# Reading an antibody interface on a DUF3253 domain

The target is a DUF3253 domain-containing protein from unclassified *Salinisphaera*; DUF marks a domain of unknown function. The binder is an antibody Fv, a paired VH and VL. All structures here are predicted, and the binding verdicts are computed from them, not measured.

Target sequence: MSRLEDADPIIAAIRRLTGSRGPDRTCCPSEVARRVAADDWRSAMSAVRAAAVTLACRGEIDICRGGLTLDPEAPLRGPIRLRRRGC

Starting design: VH: QVQLVESGGGVVQPGRSLRLSCAASGFTVSEYIMHWVRQAPGKGLEWVAIIWFDESTKYYADSVKGRFTISRDNSKNTLHLQMNSLRAEDTAIYYCARLIISQRPRRVSDDKFVWGQGTTVTVSS VL: QSVLTQPPSVSEAPRQRVTISCSGSSSKTGSLTINWYQQFPGKAPKLLIYYNSNRASGVSDRFSGSKSGTSASLAISGLQSEDEAYYYCAAYDFSLNRMVFGGGTKLTVL

A model of the two together, with the target as the first chain:
Amino acid sequence: MSRLEDADPIIAAIRRLTGSRGPDRTCCPSEVARRVAADDWRSAMSAVRAAAVTLACRGEIDICRGGLTLDPEAPLRGPIRLRRRGC
Amino acid sequence: QVQLVESGGGVVQPGRSLRLSCAASGFTVSEYIMHWVRQAPGKGLEWVAIIWFDESTKYYADSVKGRFTISRDNSKNTLHLQMNSLRAEDTAIYYCARLIISQRPRRVSDDKFVWGQGTTVTVSS
Amino acid sequence: QSVLTQPPSVSEAPRQRVTISCSGSSSKTGSLTINWYQQFPGKAPKLLIYYNSNRASGVSDRFSGSKSGTSASLAISGLQSEDEAYYYCAAYDFSLNRMVFGGGTKLTVL
Repeated sequence: MSRLEDADPIIAAIRRLTGSRGPDRTCCPSEVARRVAADDWRSAMSAVRAAAVTLACRGEIDICRGGLTLDPEAPLRGPIRLRRRGC
Repeated sequence: QVQLVESGGGVVQPGRSLRLSCAASGFTVSEYIMHWVRQAPGKGLEWVAIIWFDESTKYYADSVKGRFTISRDNSKNTLHLQMNSLRAEDTAIYYCARLIISQRPRRVSDDKFVWGQGTTVTVSS
Repeated sequence: QSVLTQPPSVSEAPRQRVTISCSGSSSKTGSLTINWYQQFPGKAPKLLIYYNSNRASGVSDRFSGSKSGTSASLAISGLQSEDEAYYYCAAYDFSLNRMVFGGGTKLTVL
């Protein structure tokens, strides 16, 4: 876990939201963006997707589309959902 | 077919600058995490820099921090390495690459990872 | 300081088996997922083994990767002269935000 990632409010928000939802529910990136940037949330969306890739590559969350787990190192085109990785 | 081709290497004197380019084909550079790796003559592989797809997230090896800058030109689908204040110890073959960073993958696949052929930088007086 | 340690060289007779070790300098570095690269002189590295034990496309089943605790191993059975190359282990360290390469191992087929 990177020291910069630990201090990142977007990383923290993803961890909180996916943590509260558990491994059986998802959240969308815009829910995270709204928590960190409120009405200016669209400007944070790129950073939210980048943070999600970081956490998925670390094995902390899954990035999903329509029930399928996506490869976080492949392009994430289109709508995605975030989910706490279950064991 | 996915391909990376480096260019811009050459012979330069210490203290000078050089800019490397890496042309990508078969994929869009801005959608992937990209790396520079170098190899001094007769030595092993040394990681140099990483740039994330969001552009603002960049990291460097301590040996080049403050002197080298990784960047992308999305209009040309190229990765770059600006090398300032070059030293003899920067002499190496420089590779651009898409490298594996995932720790605990759900799916396993190797088709997204590739190295370029390298470009040679020689720093000597 | 994340360091992956490999022997500088290994050698073995044709048709025999050789192993190349890769160990981390700390328990944290030792727990990282390991990938292996093969490099012939004058050529770019080529992915050989990824995520500890998966062979890359086109790689012979004579090559295998494994990891036990903090130590990873590349094994090559049925050694052939064309296996002479340098072999590197590598990992990404999220705590330092960098790739870590082992020092490389020169394999000689006697």

Numbering runs sequentially along each chain, so it won't match standard antibody schemes.

The site combines a helical surface (Glu5, Ala50, Val53, Thr54, Cys57, Arg58) with Asp62 on a strand and loops that include Asp71, Pro72, Glu73, Ala74, Pro75, Arg77 and Arg85. It is a patchwork of small nonpolar areas, acids and arginines. VH supplies most of the starting contacts, while VL adds Tyr51 and Phe94.

## Trial 1: VH I100Y, VH Q103E, VL F94W

Against the starting design, this trio comes out behind in the prediction, so the incumbent stays. VH Tyr100 gains a hydrogen bond to target Asp71, and VH Glu103 keeps the backbone pairing with Cys57. VL Trp94 still covers Cys57 and Arg58 but loses Thr54, and VH Phe53 lets go of Arg49 and Ala50. The lost packing may outweigh the new bond.

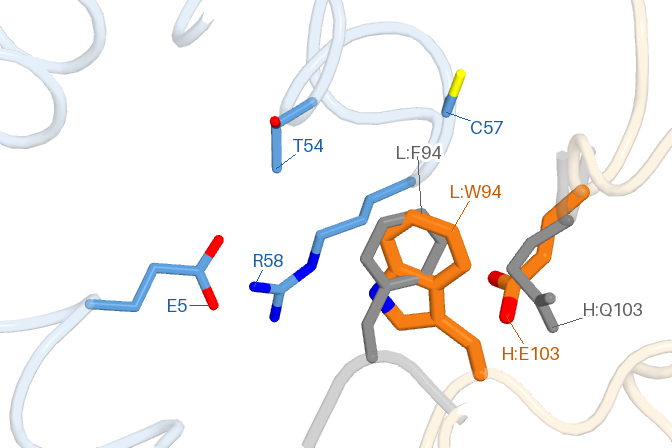
VL F94W and VH Q103E, with old side chains in gray, new ones in orange, and target residues Glu5, Thr54, Cys57 and Arg58 in blue. In every panel, a dashed line is a polar contact in that particular model; the discussion ignores those that don't recur across predictions.

## Trial 2: VH Q103R, VH P105L, VH D111P

Computed binding goes down sharply, and the incumbent is kept. Before the change, Gln103 pairs with target Cys57 backbone to backbone, Pro105 grazes Arg85, and Asp111 has no lasting target contact. The triple mutant yields no reliable placement on the target, so its contacts can't be read. Proline at 111 may stiffen the loop, but nothing here isolates it.

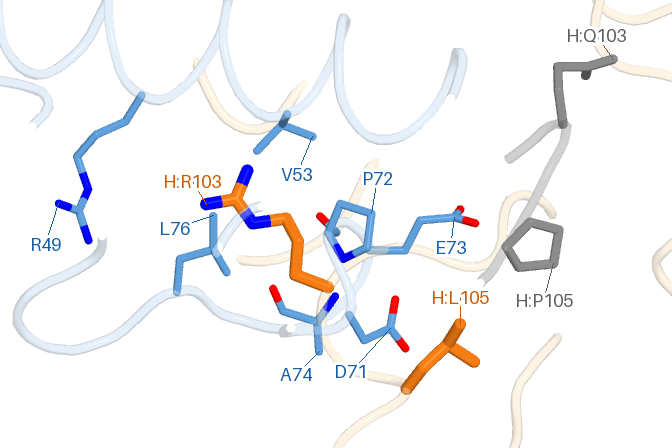
VH Q103R and P105L, laid onto the earlier design's pose, near target Arg49, Val53, Asp71, Pro72, Glu73, Ala74 and Leu76.

## Trial 3: VH D54T, VH F113Y

This pair is expected to enhance affinity by a wide margin and becomes the incumbent. Asp54 touched only target Ala50; Thr54 reaches both Ala50 and Val53. Removing a charge beside these nonpolar residues plausibly helps. Tyr113 loses the contact Phe113 had with Glu73, though VH Ile33 and Ile100 now lean on that residue. The two mutations came together, so neither can claim the gain.

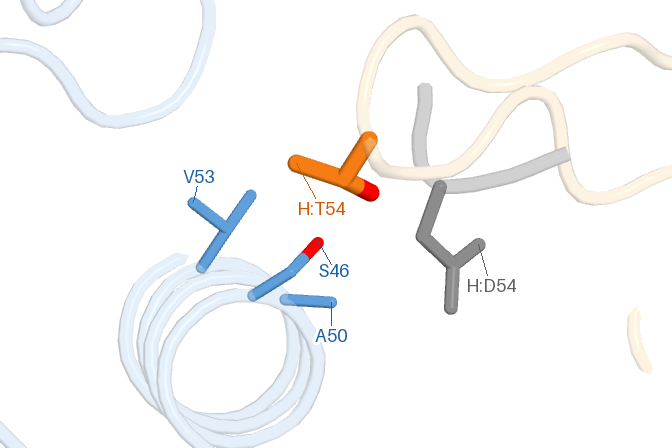
VH D54T beside target Ser46, Ala50 and Val53.

## Trial 4: VH E31Y, VH P105W, VL K28Q

The prediction puts this trio far behind, and the incumbent stands. VH Glu31 forms a salt bridge with target Arg77 and touches Pro75. Tyr31 contacts both residues but, being uncharged, cannot replace the salt bridge. Trp105 loses Pro105's slight contact with Arg85, and VL position 28 has no lasting contact either way. VH Thr54 also loses Ala50 and Val53.

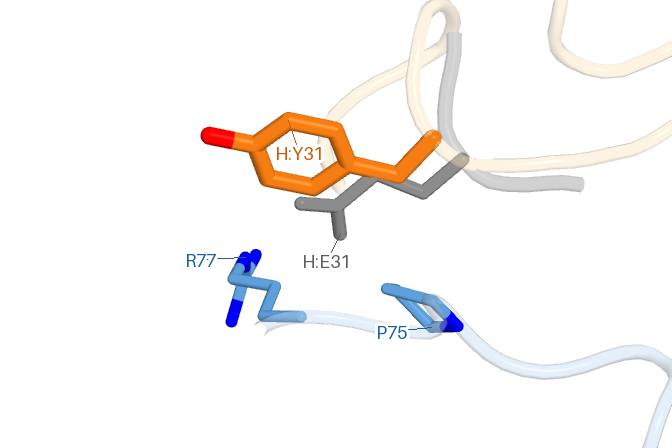
VH E31Y facing target Pro75 and Arg77.

## Trial 5: VH I33F, VL F94D, VL S95Q

These mutations are predicted to be severely damaging, so they are dropped. In the incumbent, VH Ile33 sits against target Glu73, VL Phe94 covers Cys57 and Arg58, and VL Ser95 is idle. The new complex has no dependable pose to compare. Asp94 could attract Arg58, but it gives up Phe94's aromatic surface, a likely though unproven cost.

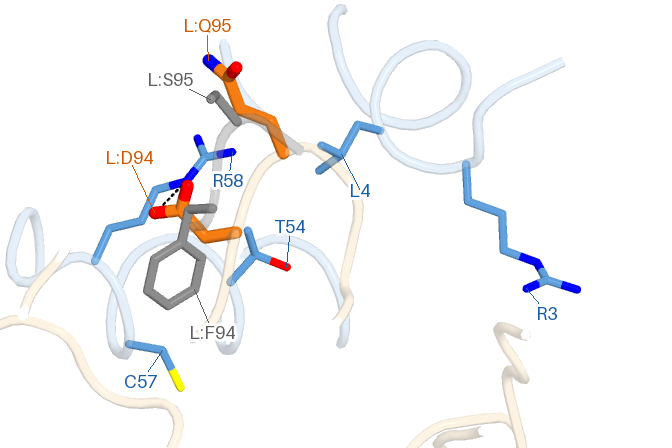
VL F94D and S95Q near target Arg3, Leu4, Thr54, Cys57 and Arg58.

## Trial 6: VH P105R, VL F94L

Affinity is again expected to fall a long way, and the incumbent holds. VH Pro105 only grazes target Arg85, where a new arginine might meet charge repulsion. VL Leu94 stays nonpolar but lacks the aromatic ring that Phe94 lays over Cys57 and Arg58. With the binding pose itself uncertain, the two effects can't be separated.

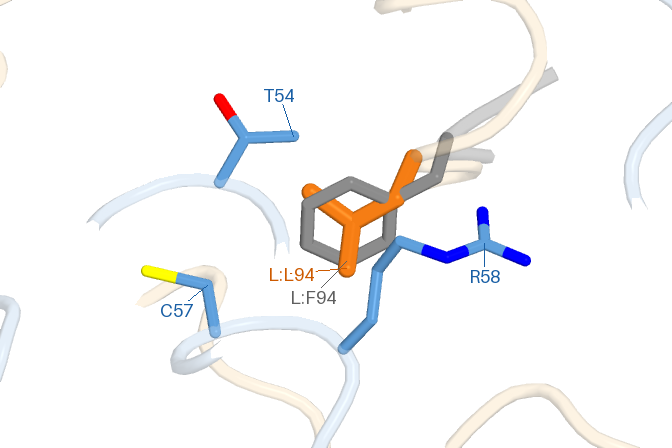
VL F94L, laid onto the earlier design's pose, near target Thr54, Cys57 and Arg58.

## Trial 7: VH E31Q, VL L96V

Here the modelled affinity is lower, though not drastically, and the incumbent remains. VH Gln31 still touches target Pro75 but has no charge with which to keep the salt bridge to Arg77, a plausible reason for the drop. VL position 96 makes no lasting contact before or after. The pose also shifts: VH Phe53 gains Ala50 while Thr54 loses both Ala50 and Val53.

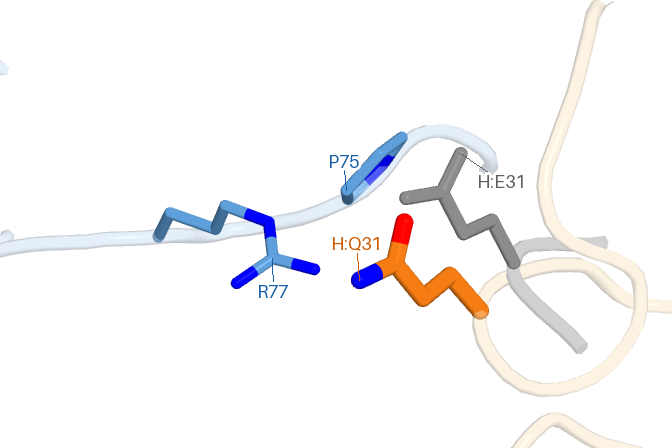
VH E31Q beside target Pro75 and Arg77.

## Trial 8: VH E31Y, VH I100L, VH R106I

Computed binding drops heavily, leaving the incumbent in place. Tyr31 again lacks the salt bridge to target Arg77. Arg106 had its own salt bridge, to Asp62, and lay against Thr69 and Arg85; Ile106 keeps only Thr69. Leu100 touches Glu73 more weakly than Ile100 did. Losing two charge pairs at once may explain much of the fall.

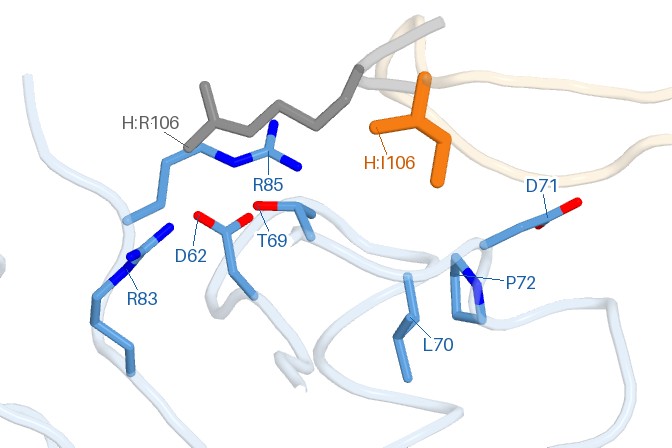
VH R106I among target Asp62, Thr69, Leu70, Asp71, Pro72, Arg83 and Arg85.

## Trial 9: VH I33L, VH F53H, VH T54F

This set comes out behind in the prediction, and the incumbent is retained. Leu33 keeps Ile33's contact with target Glu73, and Phe54 still covers Ala50 and Val53. His53 gives up Phe53's packing on Val53 and Glu73 for a hydrogen bond to the backbone of Pro72. Elsewhere, VH Lys112 loses its salt bridge with Asp71, which may add to the cost.

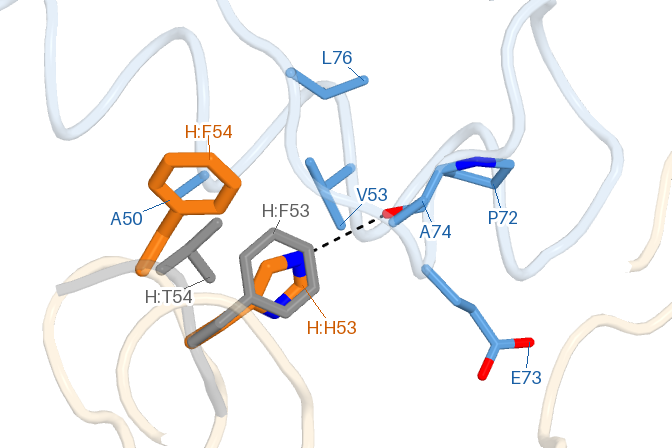
VH F53H and T54F near target Ala50, Val53, Pro72, Glu73, Ala74 and Leu76.

## Trial 10: VH E31T, VH I101L, VL F94I

A large loss of affinity is predicted, so the incumbent carries on. Three established contacts are altered together: Glu31's salt bridge to target Arg77, Ile101's backbone hydrogen bond to Glu73, and VL Phe94's packing on Cys57 and Arg58. Thr31 has no charge and Ile94 no aromatic ring, but without a trustworthy pose the blame can't be divided.

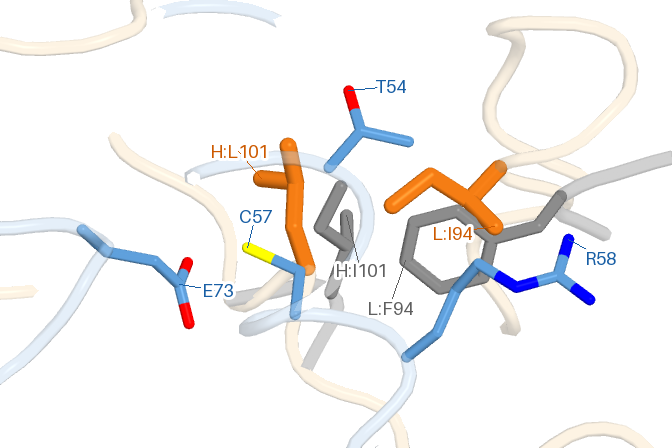
VL F94I and VH I101L near target Thr54, Cys57, Arg58 and Glu73.

## Trial 11: VH Y32W, VH F53L, VH R107K

The combination is predicted to be advantageous and becomes the incumbent. Tyr32 touched only target Pro75; the larger Trp32 spans Glu73, Ala74 and Pro75. Leu53 keeps Val53 but leaves Glu73. Lys107 settles against Leu70 and Asp71, where Arg107 had no lasting contact, and VH Ser109 gains hydrogen bonds to Asp71. Wider aromatic cover may help, but the pose shifts and no mutation is isolated.

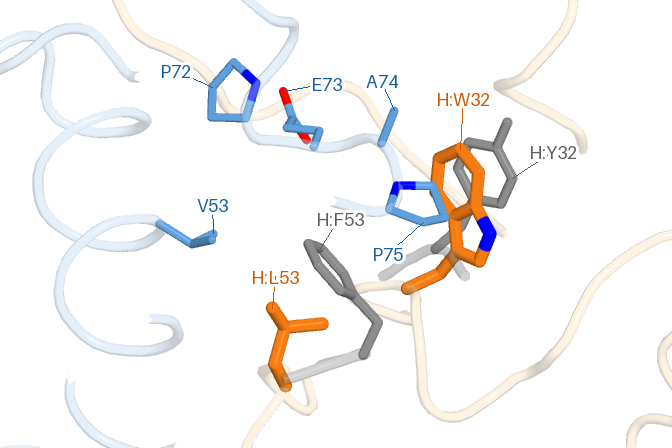
VH Y32W and F53L near target Val53, Pro72, Glu73, Ala74 and Pro75.

## Trial 12: VH Y59F, VH R106W, VH K107R

Affinity is expected to be much reduced, and the incumbent stays. Trp106 finds plenty of surface on target Thr69, Leu70, Asp71 and Pro72, but an uncharged ring can't replace Arg106's salt bridge to Asp62. Phe59 loses Tyr59's contact with Leu4, and Arg107 holds Asp71 only loosely. Ser109's hydrogen bonds to Asp71 vanish too.

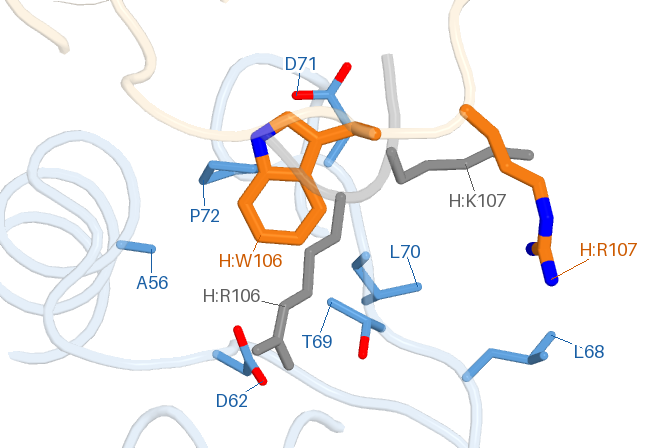
VH R106W and K107R near target Ala56, Asp62, Leu68, Thr69, Leu70, Asp71 and Pro72.

## Trial 13: VH L53F, VH S102R

The prediction places this pair far behind the incumbent, which is unchanged. Phe53 covers target Ala50 as well as Val53. Arg102 trades Ser102's two hydrogen bonds to Glu73, one from the backbone and one from the side chain, for salt bridges to Asp71 and Glu73. On paper that looks generous, and the contacts don't explain the size of the loss.

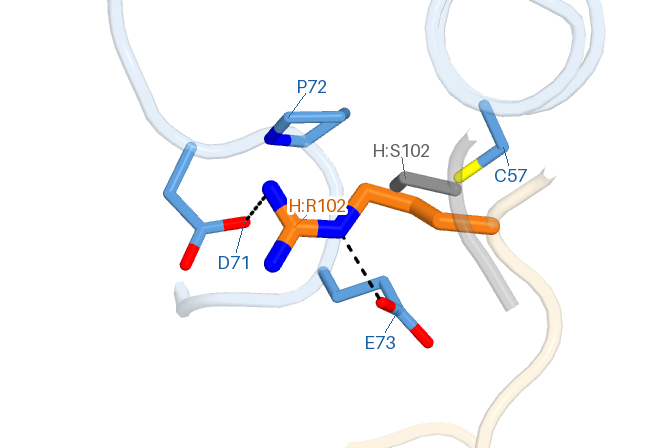
VH S102R near target Cys57, Asp71, Pro72 and Glu73.

## Trial 14: VH L53M, VH S102L

Computed binding goes down, this time more moderately, and the incumbent remains. Met53 keeps Leu53's contact with target Val53. Leu102 spreads over Cys57, Pro72 and Glu73 but loses both of Ser102's hydrogen bonds to Glu73. A nonpolar side chain is a poor partner for an acid, which may account for part of the drop.

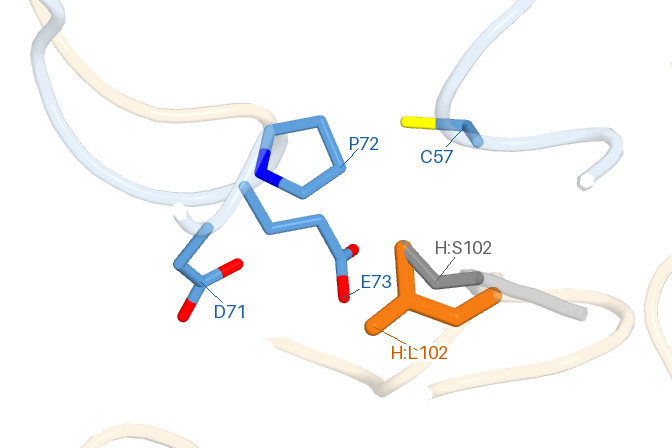
VH S102L near target Cys57, Asp71, Pro72 and Glu73.

## Trial 15: VH T57H, VH I100P, VH Q103R

This trio is expected to enhance affinity and takes over as the incumbent. His57 makes a hydrogen bond to target Glu5 and touches Thr54, where Thr57 only brushed Leu4. Pro100 keeps a faint contact with Glu73. Arg103 retains the backbone pairing with Cys57 and the packing on Arg58. The new polar link to Glu5 is a plausible contributor, though not an isolated one.

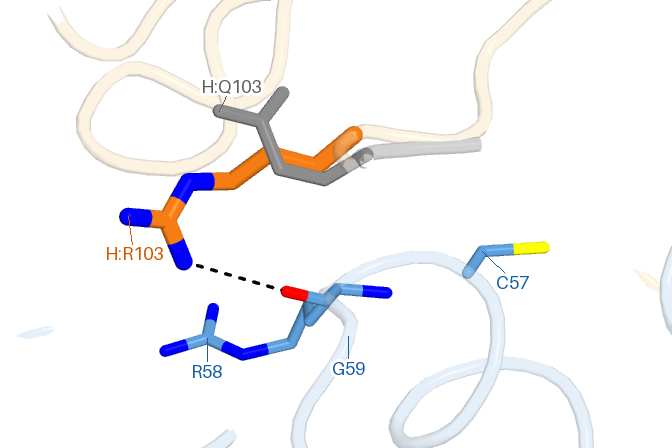
VH Q103R near target Cys57, Arg58 and Gly59.

## Trial 16: VH E31L, VH S102G, VL L96I

Predicted affinity falls steeply, and the incumbent is kept. Leu31 still meets target Pro75 but, being uncharged, loses the salt bridge to Arg77. Gly102 keeps the backbone hydrogen bond to Glu73 but has no side chain to make the second. VL position 96 stays out of contact. Both VH losses are plausible causes.

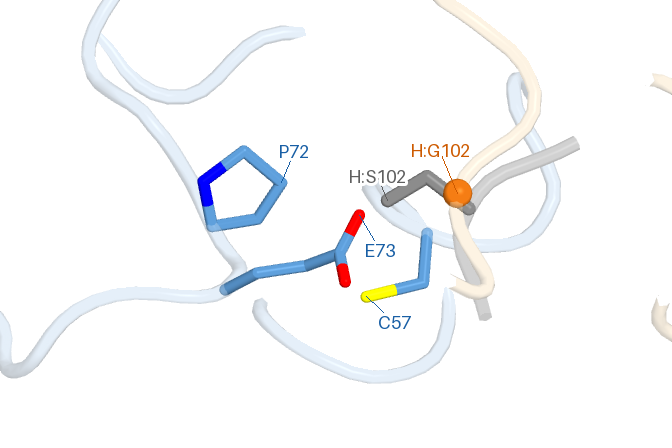
VH S102G near target Cys57, Pro72 and Glu73.

## Trial 17: VH E31G, VL F94P

The pair is predicted to be strongly damaging, so the incumbent survives. Gly31 has no side chain to bridge target Arg77 and only skims Ala74 and Pro75. VL Pro94 retains Arg58 but drops Cys57, and VH His57 loses its hydrogen bond to Glu5. Missing charge on one side and missing aromatic surface on the other may both matter.

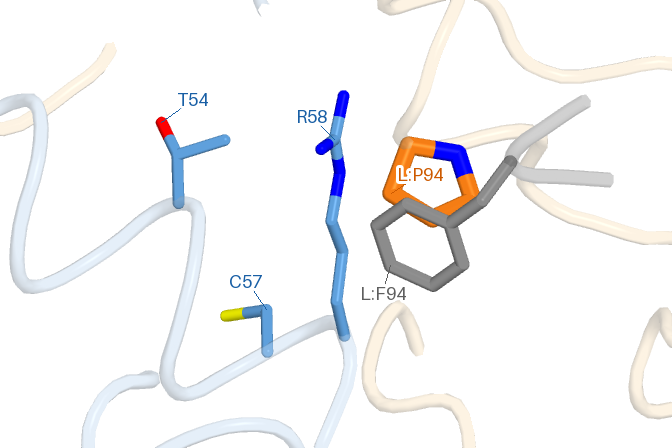
VL F94P near target Thr54, Cys57 and Arg58.

## The overall best

The best design is the one from trial 15, predicted to bind far better than the start. It carries VH Y32W, F53L, D54T, T57H, I100P, Q103R, R107K and F113Y; VL is unchanged.

Final design: VH: QVQLVESGGGVVQPGRSLRLSCAASGFTVSEWIMHWVRQAPGKGLEWVAIIWLTESHKYYADSVKGRFTISRDNSKNTLHLQMNSLRAEDTAIYYCARLPISRRPRKVSDDKYVWGQGTTVTVSS VL: QSVLTQPPSVSEAPRQRVTISCSGSSSKTGSLTINWYQQFPGKAPKLLIYYNSNRASGVSDRFSGSKSGTSASLAISGLQSEDEAYYYCAAYDFSLNRMVFGGGTKLTVL

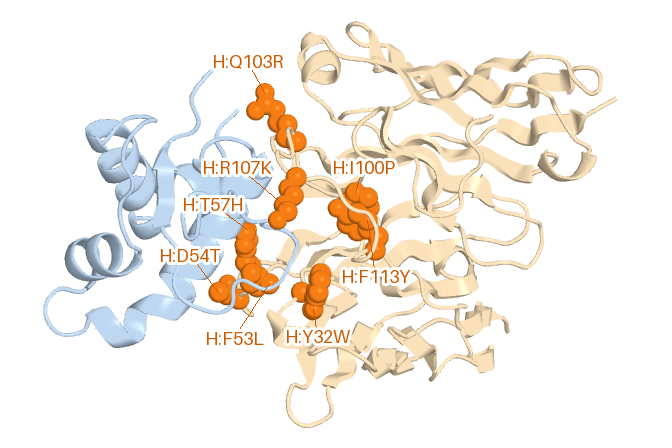
The whole final complex, with the target in pale blue, the binder in pale orange, and the side chains that differ from the start as orange spheres.

## What this target wants from a binder

The predictions favor keeping an acid at VH 31 to pair with target Arg77: tyrosine, glutamine, threonine, leucine and glycine all came out behind, though always alongside other mutations. They likewise favor arginine at VH 106, opposite Asp62, over isoleucine or tryptophan.

Near Glu73, a small polar serine at VH 102 looks best; arginine, leucine and glycine all trailed. Tryptophan at VH 32 suits the neighboring Ala74 and Pro75. Over Ala50 and Val53, the best design uses leucine at VH 53 and threonine at VH 54, and histidine at VH 57 can reach Glu5. These gains arrived in groups, so their individual worth is uncertain.

On VL, phenylalanine at 94 is favored over Cys57 and Arg58. Aspartate, leucine, isoleucine and proline fell far behind in their combinations, and tryptophan trailed too, so an aromatic ring alone may not be enough.

What to avoid, on this evidence, is trading a charge pair for extra surface, or replacing VH Pro105, where leucine, tryptophan and arginine all sat in heavily losing sets. Context matters as well: arginine at VH 103 appears in both a losing trio and the best design.